The target is a YopX protein domain-containing protein from Bacillaceae.

Target sequence: MANYESRMRTSYFNVKDEDAFLNEINELELDADIEKTDHGFILLGSDFTYGSQEQLDENGDYIGEKEVSVFTIIQNHLKEGEIVLVNSIGYEKMKYLHGTSFIITPKVVLSVCAEEAVKEKAVELGLLTKDQADNLECIL

Starting minibinder sequence: GEEERIARFERAAAIVREEDGVSEEFLQVIRDQFKANGGSFSSFVLPNAEVLRALRLARRAFFRLR

Modelled complex:
């Protein structure tokens, strides 16, 4: 998307095998920096839900790219009981703005879209009817 | 209303399937939870993180169709 911009960042998290995690993640071309700190790993950058992995033929010649899920890699390497928070924003000028947060566990990914969730909460609290919420949108 | 949002979701799904190559299998996972949310992208619980690209693209297309 030519005009889409984003920022994404994780909380600190710990993995089962740091070298195995880094080896797998460093094979990808990512729009993210990966940092190891005293508090664990952190990824920060643009949109890194996916990275790309170069595909080569038997002669070592480039034939294409494969998209690889970064969140799946994180899930597979997380210590049992570990939870990662991911915050994400994205926009295309003023006509598309979004905020999404994720919880990643070894087993599932929870995703919450801020705009839709706040409308759902407003209906729950009686501030809007369902029909009012369904029709309330940020449009130009 | 909810019926219009479900119809708009189907238009968004068609767009991303054609333009971004999103699989119908992934779109079906999203559709089921979108409908269970009452025609909303409010929240998703996914056992497979591979679906997240499809979710992001479908949501973006849905909002662009407003």
């Amino acid at each position: 998307m030519a005009n889409y911009e984003s920022r994404m960042r994780t909380s600190y998290f710990n993995v089962k095998d740091e070298d195995a995690f880094l080896n797998e993640i460093n094979e990808l071309e990512l729009d993210a920096d990966i940092e190891k700190t005293d508090h664990g790993f952190i990824l920060l950058g643009s949109d890194f839900t996916y990275g790309s992995q170069e595909q080569l033929d038997e002669n070592g010649d480039y034939i294409g790219e494969k998209e690889v899920s970064v969140f799946t890699i994180i899930q597979n390497h997380l210590k049992e009981g570990e939870i990662v928070l991911v915050n994400s924003i994205g926009y295309e000028k003023m006509k598309y703005l979004h905020g999404t947060s994720f919880i990643i566990t070894p087993k599932v990914v929870l995703s919450v879209c801020a705009e839709e969730a706040v409308k759902e909460k407003a209906v729950e609290l009686g501030l809007l009817t369902k029909d009012q919420a369904d029709n309330l949108e940020c449009i130009l | 209303g909810e019926e219009e949002r479900i119809a708009r979701f189907e238009r968004a799904a068609a767009i991303v399937r054609e333009e971004d190559g999103v699989s119908e299998e992934f779109l079906q996972v999203i559709r089921d939870q979108f409908k269970a949310n009452g025609g909303s992208f409010s929240s998703f619980v996914l056992p497979n993180a591979e679906v997240l690209r499809a979710l992001r693209l479908a949501r973006r297309a849905f909002f662009r169709l407003r």

All structures and binding effects described here come from prediction, not measurement.

The first variant is Phe44Pro + Phe63Tyr. In the starting binder, strand residue Phe44 pairs its backbone with target Ser111, and Phe63 in helix 3 rests against target Tyr96 and Glu116. The edited binder is predicted to bind less avidly, so the start remains the working design. No reliable bound structure emerges. Proline lacks an amide hydrogen and may disrupt the strand pairing, but neither edit is tested alone.

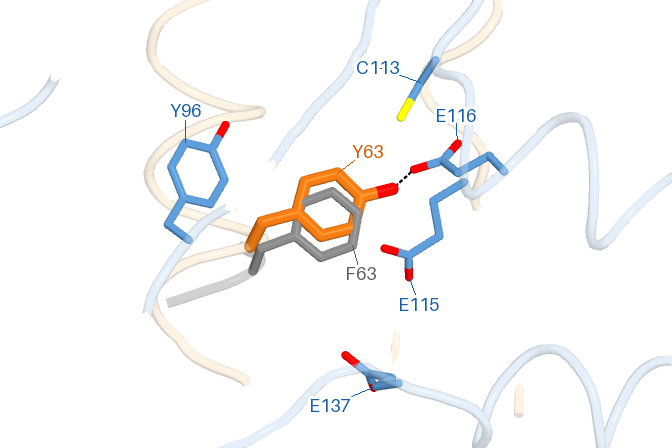
Binder edit Phe63Tyr, with the old side chain in gray, the new one in orange, and target residues including Tyr96 and Glu116 in blue. Each close-up shows one of several predicted models, with close polar atoms joined by dashes; the text follows the consensus of the predictions, so the two can differ.

Arg60Lys changes a helix 3 residue that forms a salt bridge with target Glu92 and lies against target Tyr96. Against the working design, this variant roughly ties on predicted affinity and is not kept. Lysine, also long and positive, preserves both contacts, which probably explains the tie. Elsewhere, binder Glu50 loses its backbone hydrogen bond to target Tyr50.

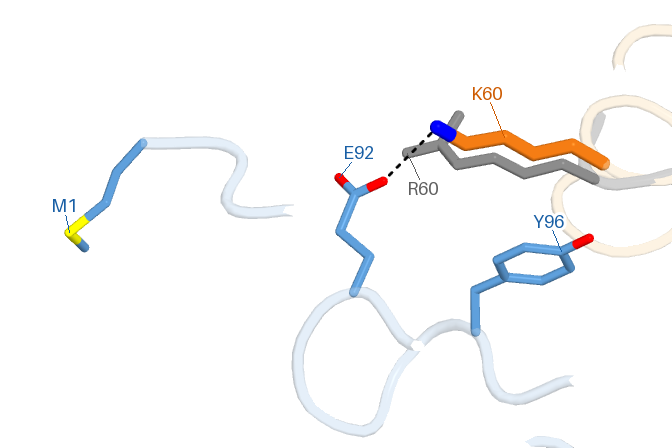
Binder edit Arg60Lys beside target Glu92 and Tyr96.

Arg60Glu reverses the charge facing the same target pair, Glu92 and Tyr96. The model expects essentially unaltered binding, and Arg60 stays. Glutamate gives up the salt bridge but still leans on Tyr96, suggesting that packing matters more here than charge.

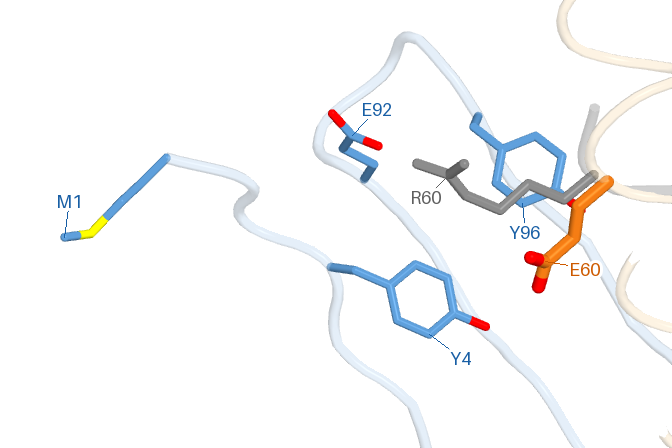
Binder edit Arg60Glu with target Tyr4, Glu92 and Tyr96.

Glu2Asp shortens a helix 1 residue that pairs its charge with target Lys130 and makes a backbone hydrogen bond to target Asp134. Compared with the working design, the variant shows a loss of predicted affinity and is dropped. The salt bridge survives, but the hydrogen bond goes and the new carboxylate sits near Asp134. The missing bond and the repulsion between acids could both contribute.

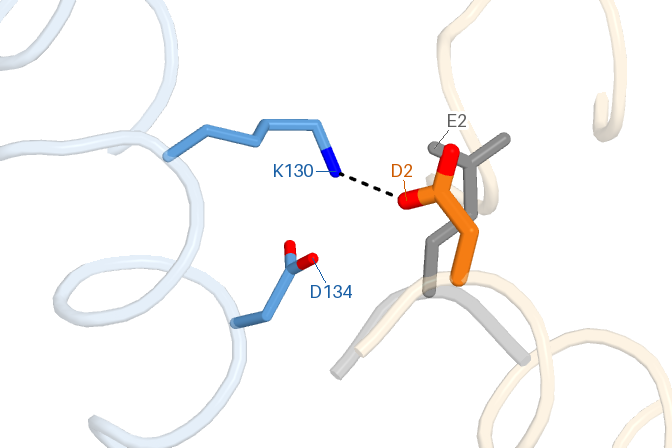
Binder edit Glu2Asp near target Lys130 and Asp134.

Phe41Ile + Phe44Lys + Glu50Tyr alters the binder's strand and both flanking loops. Phe41 touches target Glu116 and makes a backbone hydrogen bond to it, Phe44 pairs with target Ser111, and Glu50 hydrogen-bonds to target Tyr50 and Thr72. This binder is expected to bind far less avidly than the working design and is set aside. It cannot be placed on the target with confidence, so the contacts cannot show which edit is responsible.

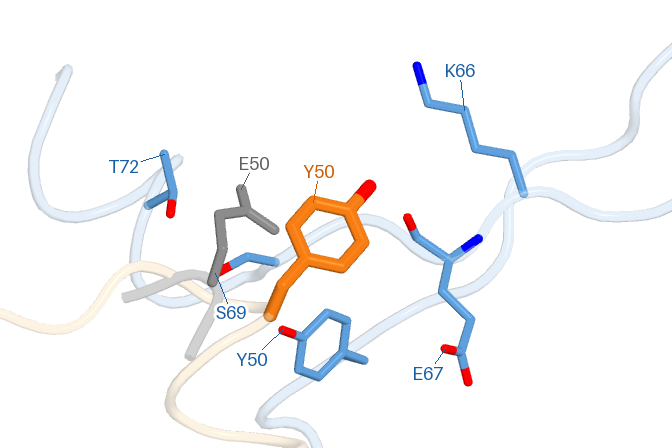
Binder edit Glu50Tyr, laid onto the working design's pose, near target Tyr50, Glu67, Ser69 and Thr72.

Glu2Gln neutralizes the binder residue that contacts target Lys130 and Asp134, while preserving its length. The variant comes out about level with the working design on computed affinity, and Glu2 is retained. Glutamine loses the salt bridge and keeps the backbone hydrogen bond to Asp134, so the bridge appears dispensable.

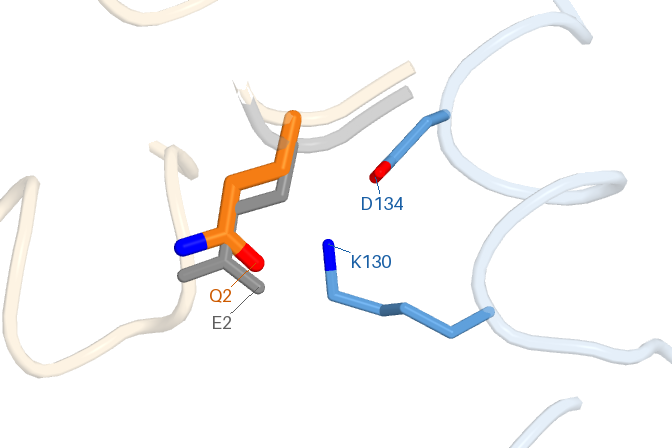
Binder edit Glu2Gln beside target Lys130 and Asp134.

Arg8Lys + Ser40Trp replaces a helix 1 arginine that forms a salt bridge with target Glu137 and a loop serine that only grazes target Glu116. The model expects little change in binding, and neither edit is carried forward. Binder Lys8 finds no stable partner, while Trp40 spreads across target Glu116, Lys119, Glu120 and Ala133. Among other shifts, binder Ala49 gains a backbone hydrogen bond to target Gln75, and binder Glu2 and Gly38 lose theirs to the target. The gains and losses may cancel.

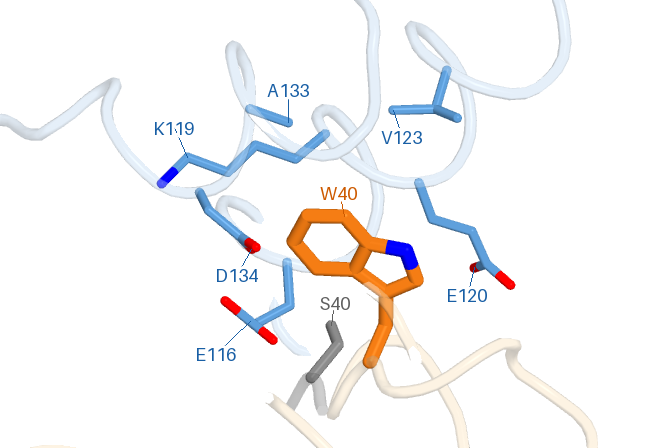
Binder edit Ser40Trp among target Glu116, Lys119, Glu120 and Ala133.

Pro47Gln changes the loop residue just after the binder's strand, which makes only glancing contact with target Lys107. Relative to the working design, the variant shows a large loss of predicted affinity and is discarded. Its bound position is uncertain. With so little direct contact to lose, a plausible explanation is that proline's ring holds the backbone in shape between the strand and helix 3.

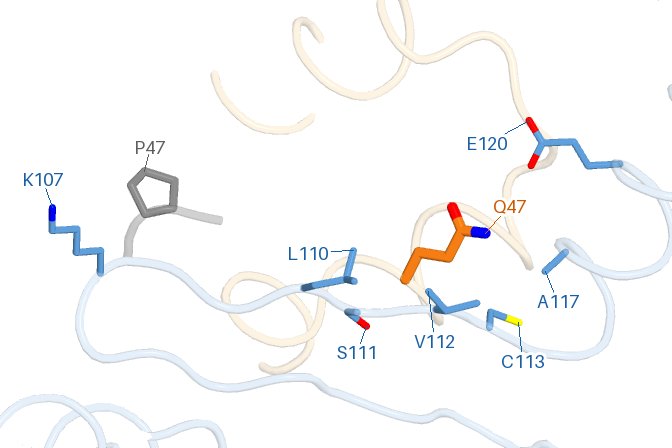
Binder edit Pro47Gln, superimposed on the working design's pose, with target residues including Lys107, Leu110 and Ser111.

Gly1Arg adds a long, charged side chain at the binder's N-terminus, where glycine makes a backbone hydrogen bond to target Asn135. By prediction, this binder should bind less avidly than the working design, so Gly1 stays. The modelled complex is too uncertain for its contacts to explain why.

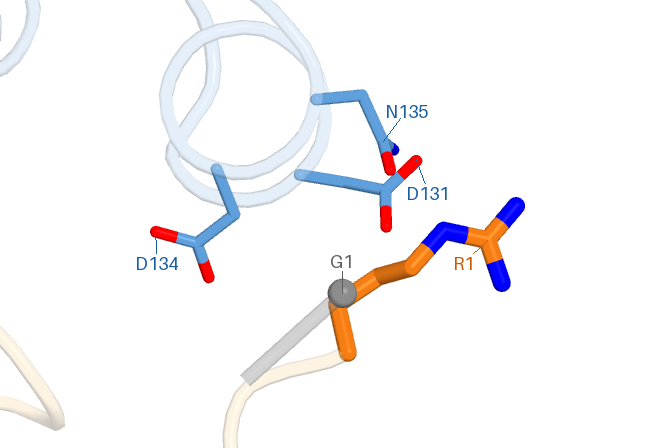
Binder edit Gly1Arg near target Asp131, Asp134 and Asn135.

Arg60Val puts a short, branched residue in place of the arginine that reaches target Glu92 and Tyr96. The variant loses heavily to the working design on predicted affinity and is not adopted. No dependable binding geometry results. Since lysine and glutamate are both tolerated, charge is an unlikely cause. Valine may be too short to reach Tyr96, and its branching next to the backbone may unsettle helix 3.

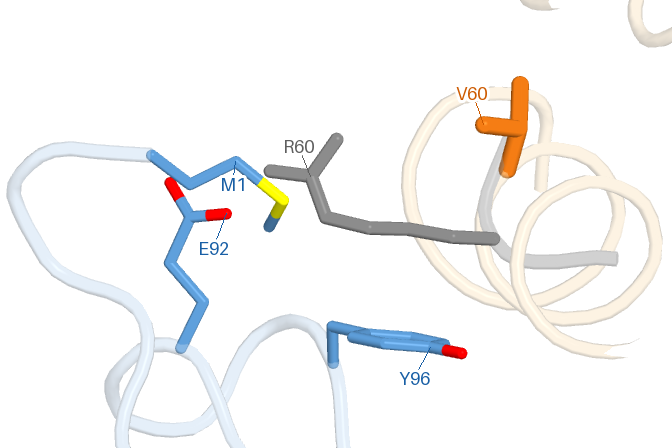
Binder edit Arg60Val, overlaid on the working design's pose, beside target Glu92 and Tyr96.

Gly1Thr gives a small polar side chain to the terminal residue whose backbone bonds to target Asn135. The model expects diminished binding, and the working design stands. As with arginine, there are no trustworthy contacts to inspect. A loss with two such different residues hints that the position benefits from glycine's small size or flexibility.

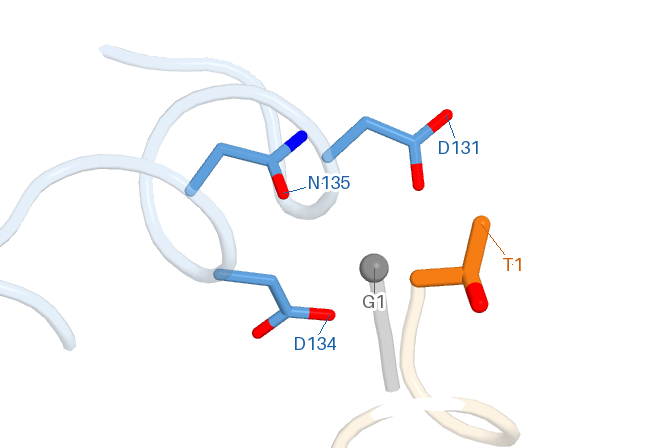
Binder edit Gly1Thr with target Asp131, Asp134 and Asn135.

Glu2Arg reverses the charge of the helix 1 residue that engages target Lys130 and Asp134. Compared with the working design, this binder shows no appreciable change in predicted affinity and is not kept. Like glutamine, arginine loses the salt bridge but holds the backbone hydrogen bond to Asp134. Only aspartate loses that bond, and only aspartate fares worse, so the bond may matter more than the bridge.

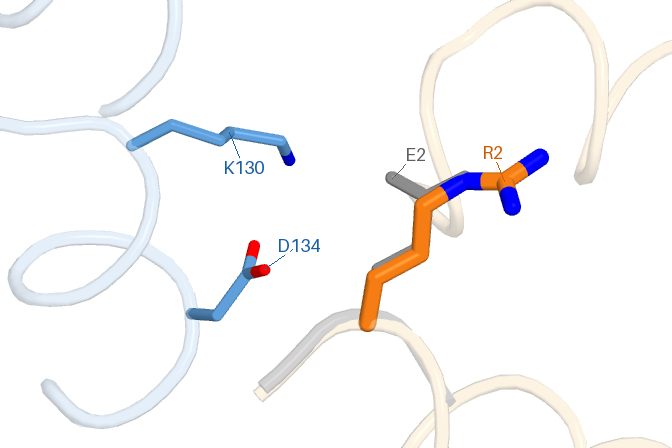
Binder edit Glu2Arg next to target Lys130 and Asp134.

Phe44Val removes the aromatic ring from the strand residue paired with target Ser111. The binder is predicted to bind about as avidly as the working design, which keeps Phe44. Valine suits strands and maintains the pairing, suggesting that this position works mainly through its backbone. Nearby, binder Leu46 picks up target Val109, binder Leu52 trades Val109 for target Thr49, and binder Phe63 reaches target Cys113.

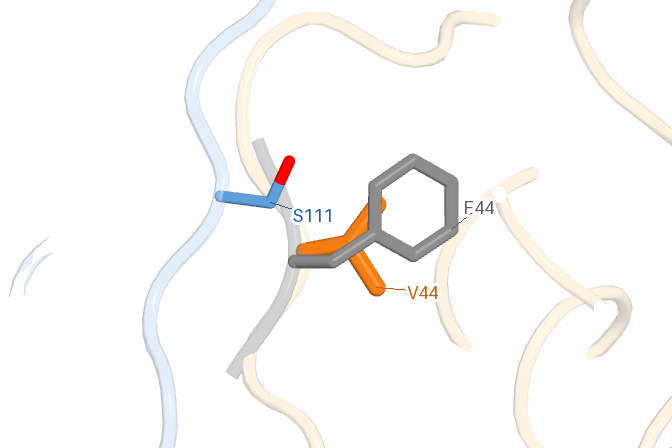
Binder edit Phe44Val beside target Ser111.

Arg56Gln replaces a helix 3 arginine that forms a salt bridge with target Asp47. Against the working design, the variant wins on predicted affinity and takes its place. Gln56 sits against target Thr49 and hydrogen-bonds to it, while binder Leu52 shifts from target Val109 to Thr49. That shift also occurs with Phe44Val, without a gain, so the likelier explanation is that a shorter, neutral side chain fits well beside the threonine.

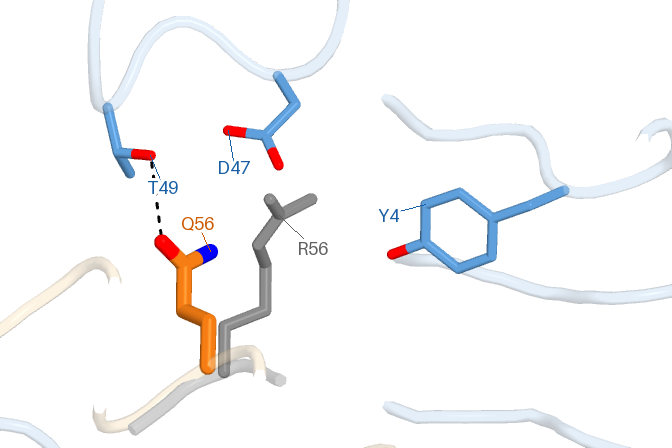
Binder edit Arg56Gln with target Tyr4, Asp47 and Thr49.

Leu46Met + Leu52Met is made on the design carrying Gln56. Binder Leu46 pairs its strand backbone with target Val109, and Leu52 in helix 3 touches target Thr49, Phe71 and Phe102. The model expects improved binding, and both edits join the working design. Met46 keeps the pairing, while Met52 keeps both phenylalanines and exchanges Thr49 for target Val109 and Ser111. Binder Pro47 and Ala49 gain backbone hydrogen bonds to target Gln75, and Ala49 also meets Val109. Meanwhile, binder Val45 leaves target Val108, and Gln56 loses its hydrogen bond to Thr49. Flexible, unbranched methionine may fit this largely hydrophobic patch better, though the credit cannot be divided between the edits.

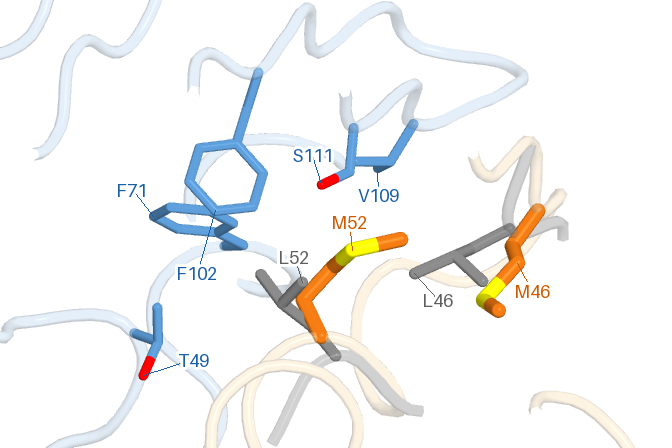
Binder edits Leu46Met + Leu52Met among target Thr49, Phe71, Phe102, Val109 and Ser111.

Glu50Ala trims a binder loop residue whose contact at this stage is a backbone hydrogen bond to target Thr72. The variant shows a gain in predicted affinity over the working design and replaces it. Alanine keeps that bond, binder Val45 returns to target Val108, and binder Ala49 loses its bond to target Gln75. Removing a charged side chain with no target partner may help the loop settle, but the contacts offer no clear explanation.

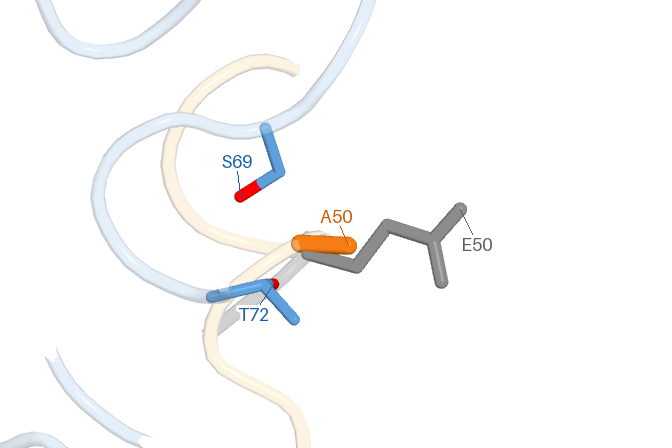
Binder edit Glu50Ala near target Ser69 and Thr72.

Phe41Tyr + Ala49Gly + Ala50Glu changes both loops flanking the strand and restores glutamate at position 50. Beforehand, binder Phe41 has packing and a backbone hydrogen bond with target Glu116, Ala49 touches target Phe71, and Ala50 makes a backbone hydrogen bond to target Thr72. This binder is predicted to bind more avidly than the working design, and all three edits are kept. Tyr41 preserves the Glu116 contacts, Gly49 trades Phe71 for backbone hydrogen bonds to target Ser69 and Thr72, and Glu50 bonds to Thr72 through both backbone and side chain. Binder Gln56 and Arg59 lose packing against target Phe102 and Thr100, respectively. Glycine may let the loop adopt a shape in which glutamate is useful, which would fit the earlier gain from removing it next to Ala49, but no variant isolates this effect.

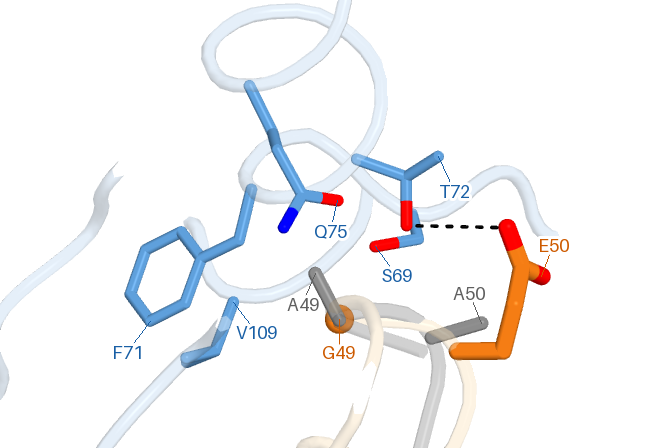
Binder edits Ala49Gly + Ala50Glu with target residues including Ser69, Phe71 and Thr72.

This last variant is the best design overall and is predicted to bind far better than the start. Its net edits are Phe41Tyr + Leu46Met + Ala49Gly + Leu52Met + Arg56Gln.

Final sequence: GEEERIARFERAAAIVREEDGVSEEFLQVIRDQFKANGGSYSSFVMPNGEVMRALQLARRAFFRLR

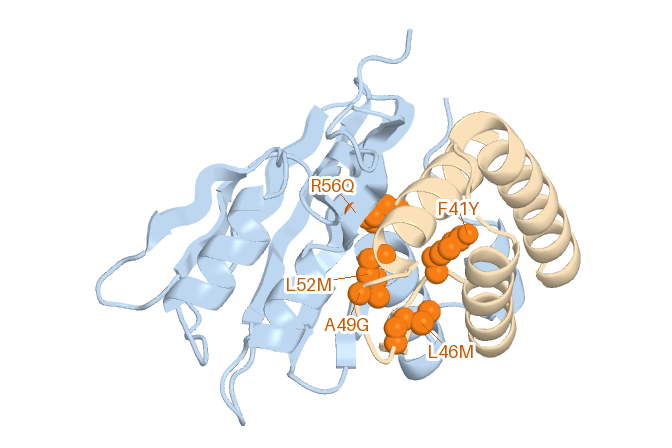
The final complex, with the target in pale blue, the binder in pale orange, and side chains that differ from the start as orange spheres.

The predictions favor a binder that pairs with the target's strand, with binder positions 42, 44 and 46 bonding backbone to backbone with target Cys113, Ser111 and Val109. Position 44 accepts phenylalanine or valine. Beyond the strand, they favor Pro47 and a Gly49–Glu50 loop that hydrogen-bonds to target Ser69 and Thr72. A flexible hydrophobic side chain at binder position 52 suits target Phe71, Phe102 and Val109, although Met52 is tested only together with Met46. Glutamine is preferred to arginine at position 56, even though its Thr49 contact does not persist in the final complex, where binder Arg53 takes up target Asp47.

Farther along helix 3, binder Phe63 and a long side chain of either charge at position 60 cover target Tyr96. Binder Arg5, Arg8, Arg64 and Arg66 meet an acidic surface formed by target Glu92, Glu115, Glu116 and Glu137, but their individual worth is untested, and the salt bridges at binder positions 2 and 60 appear expendable. The predictions argue against arginine or threonine in place of binder Gly1, aspartate at position 2, glutamine at 47 and valine at 60. Proline and lysine at 44 are also suspect, though each appears only alongside other edits.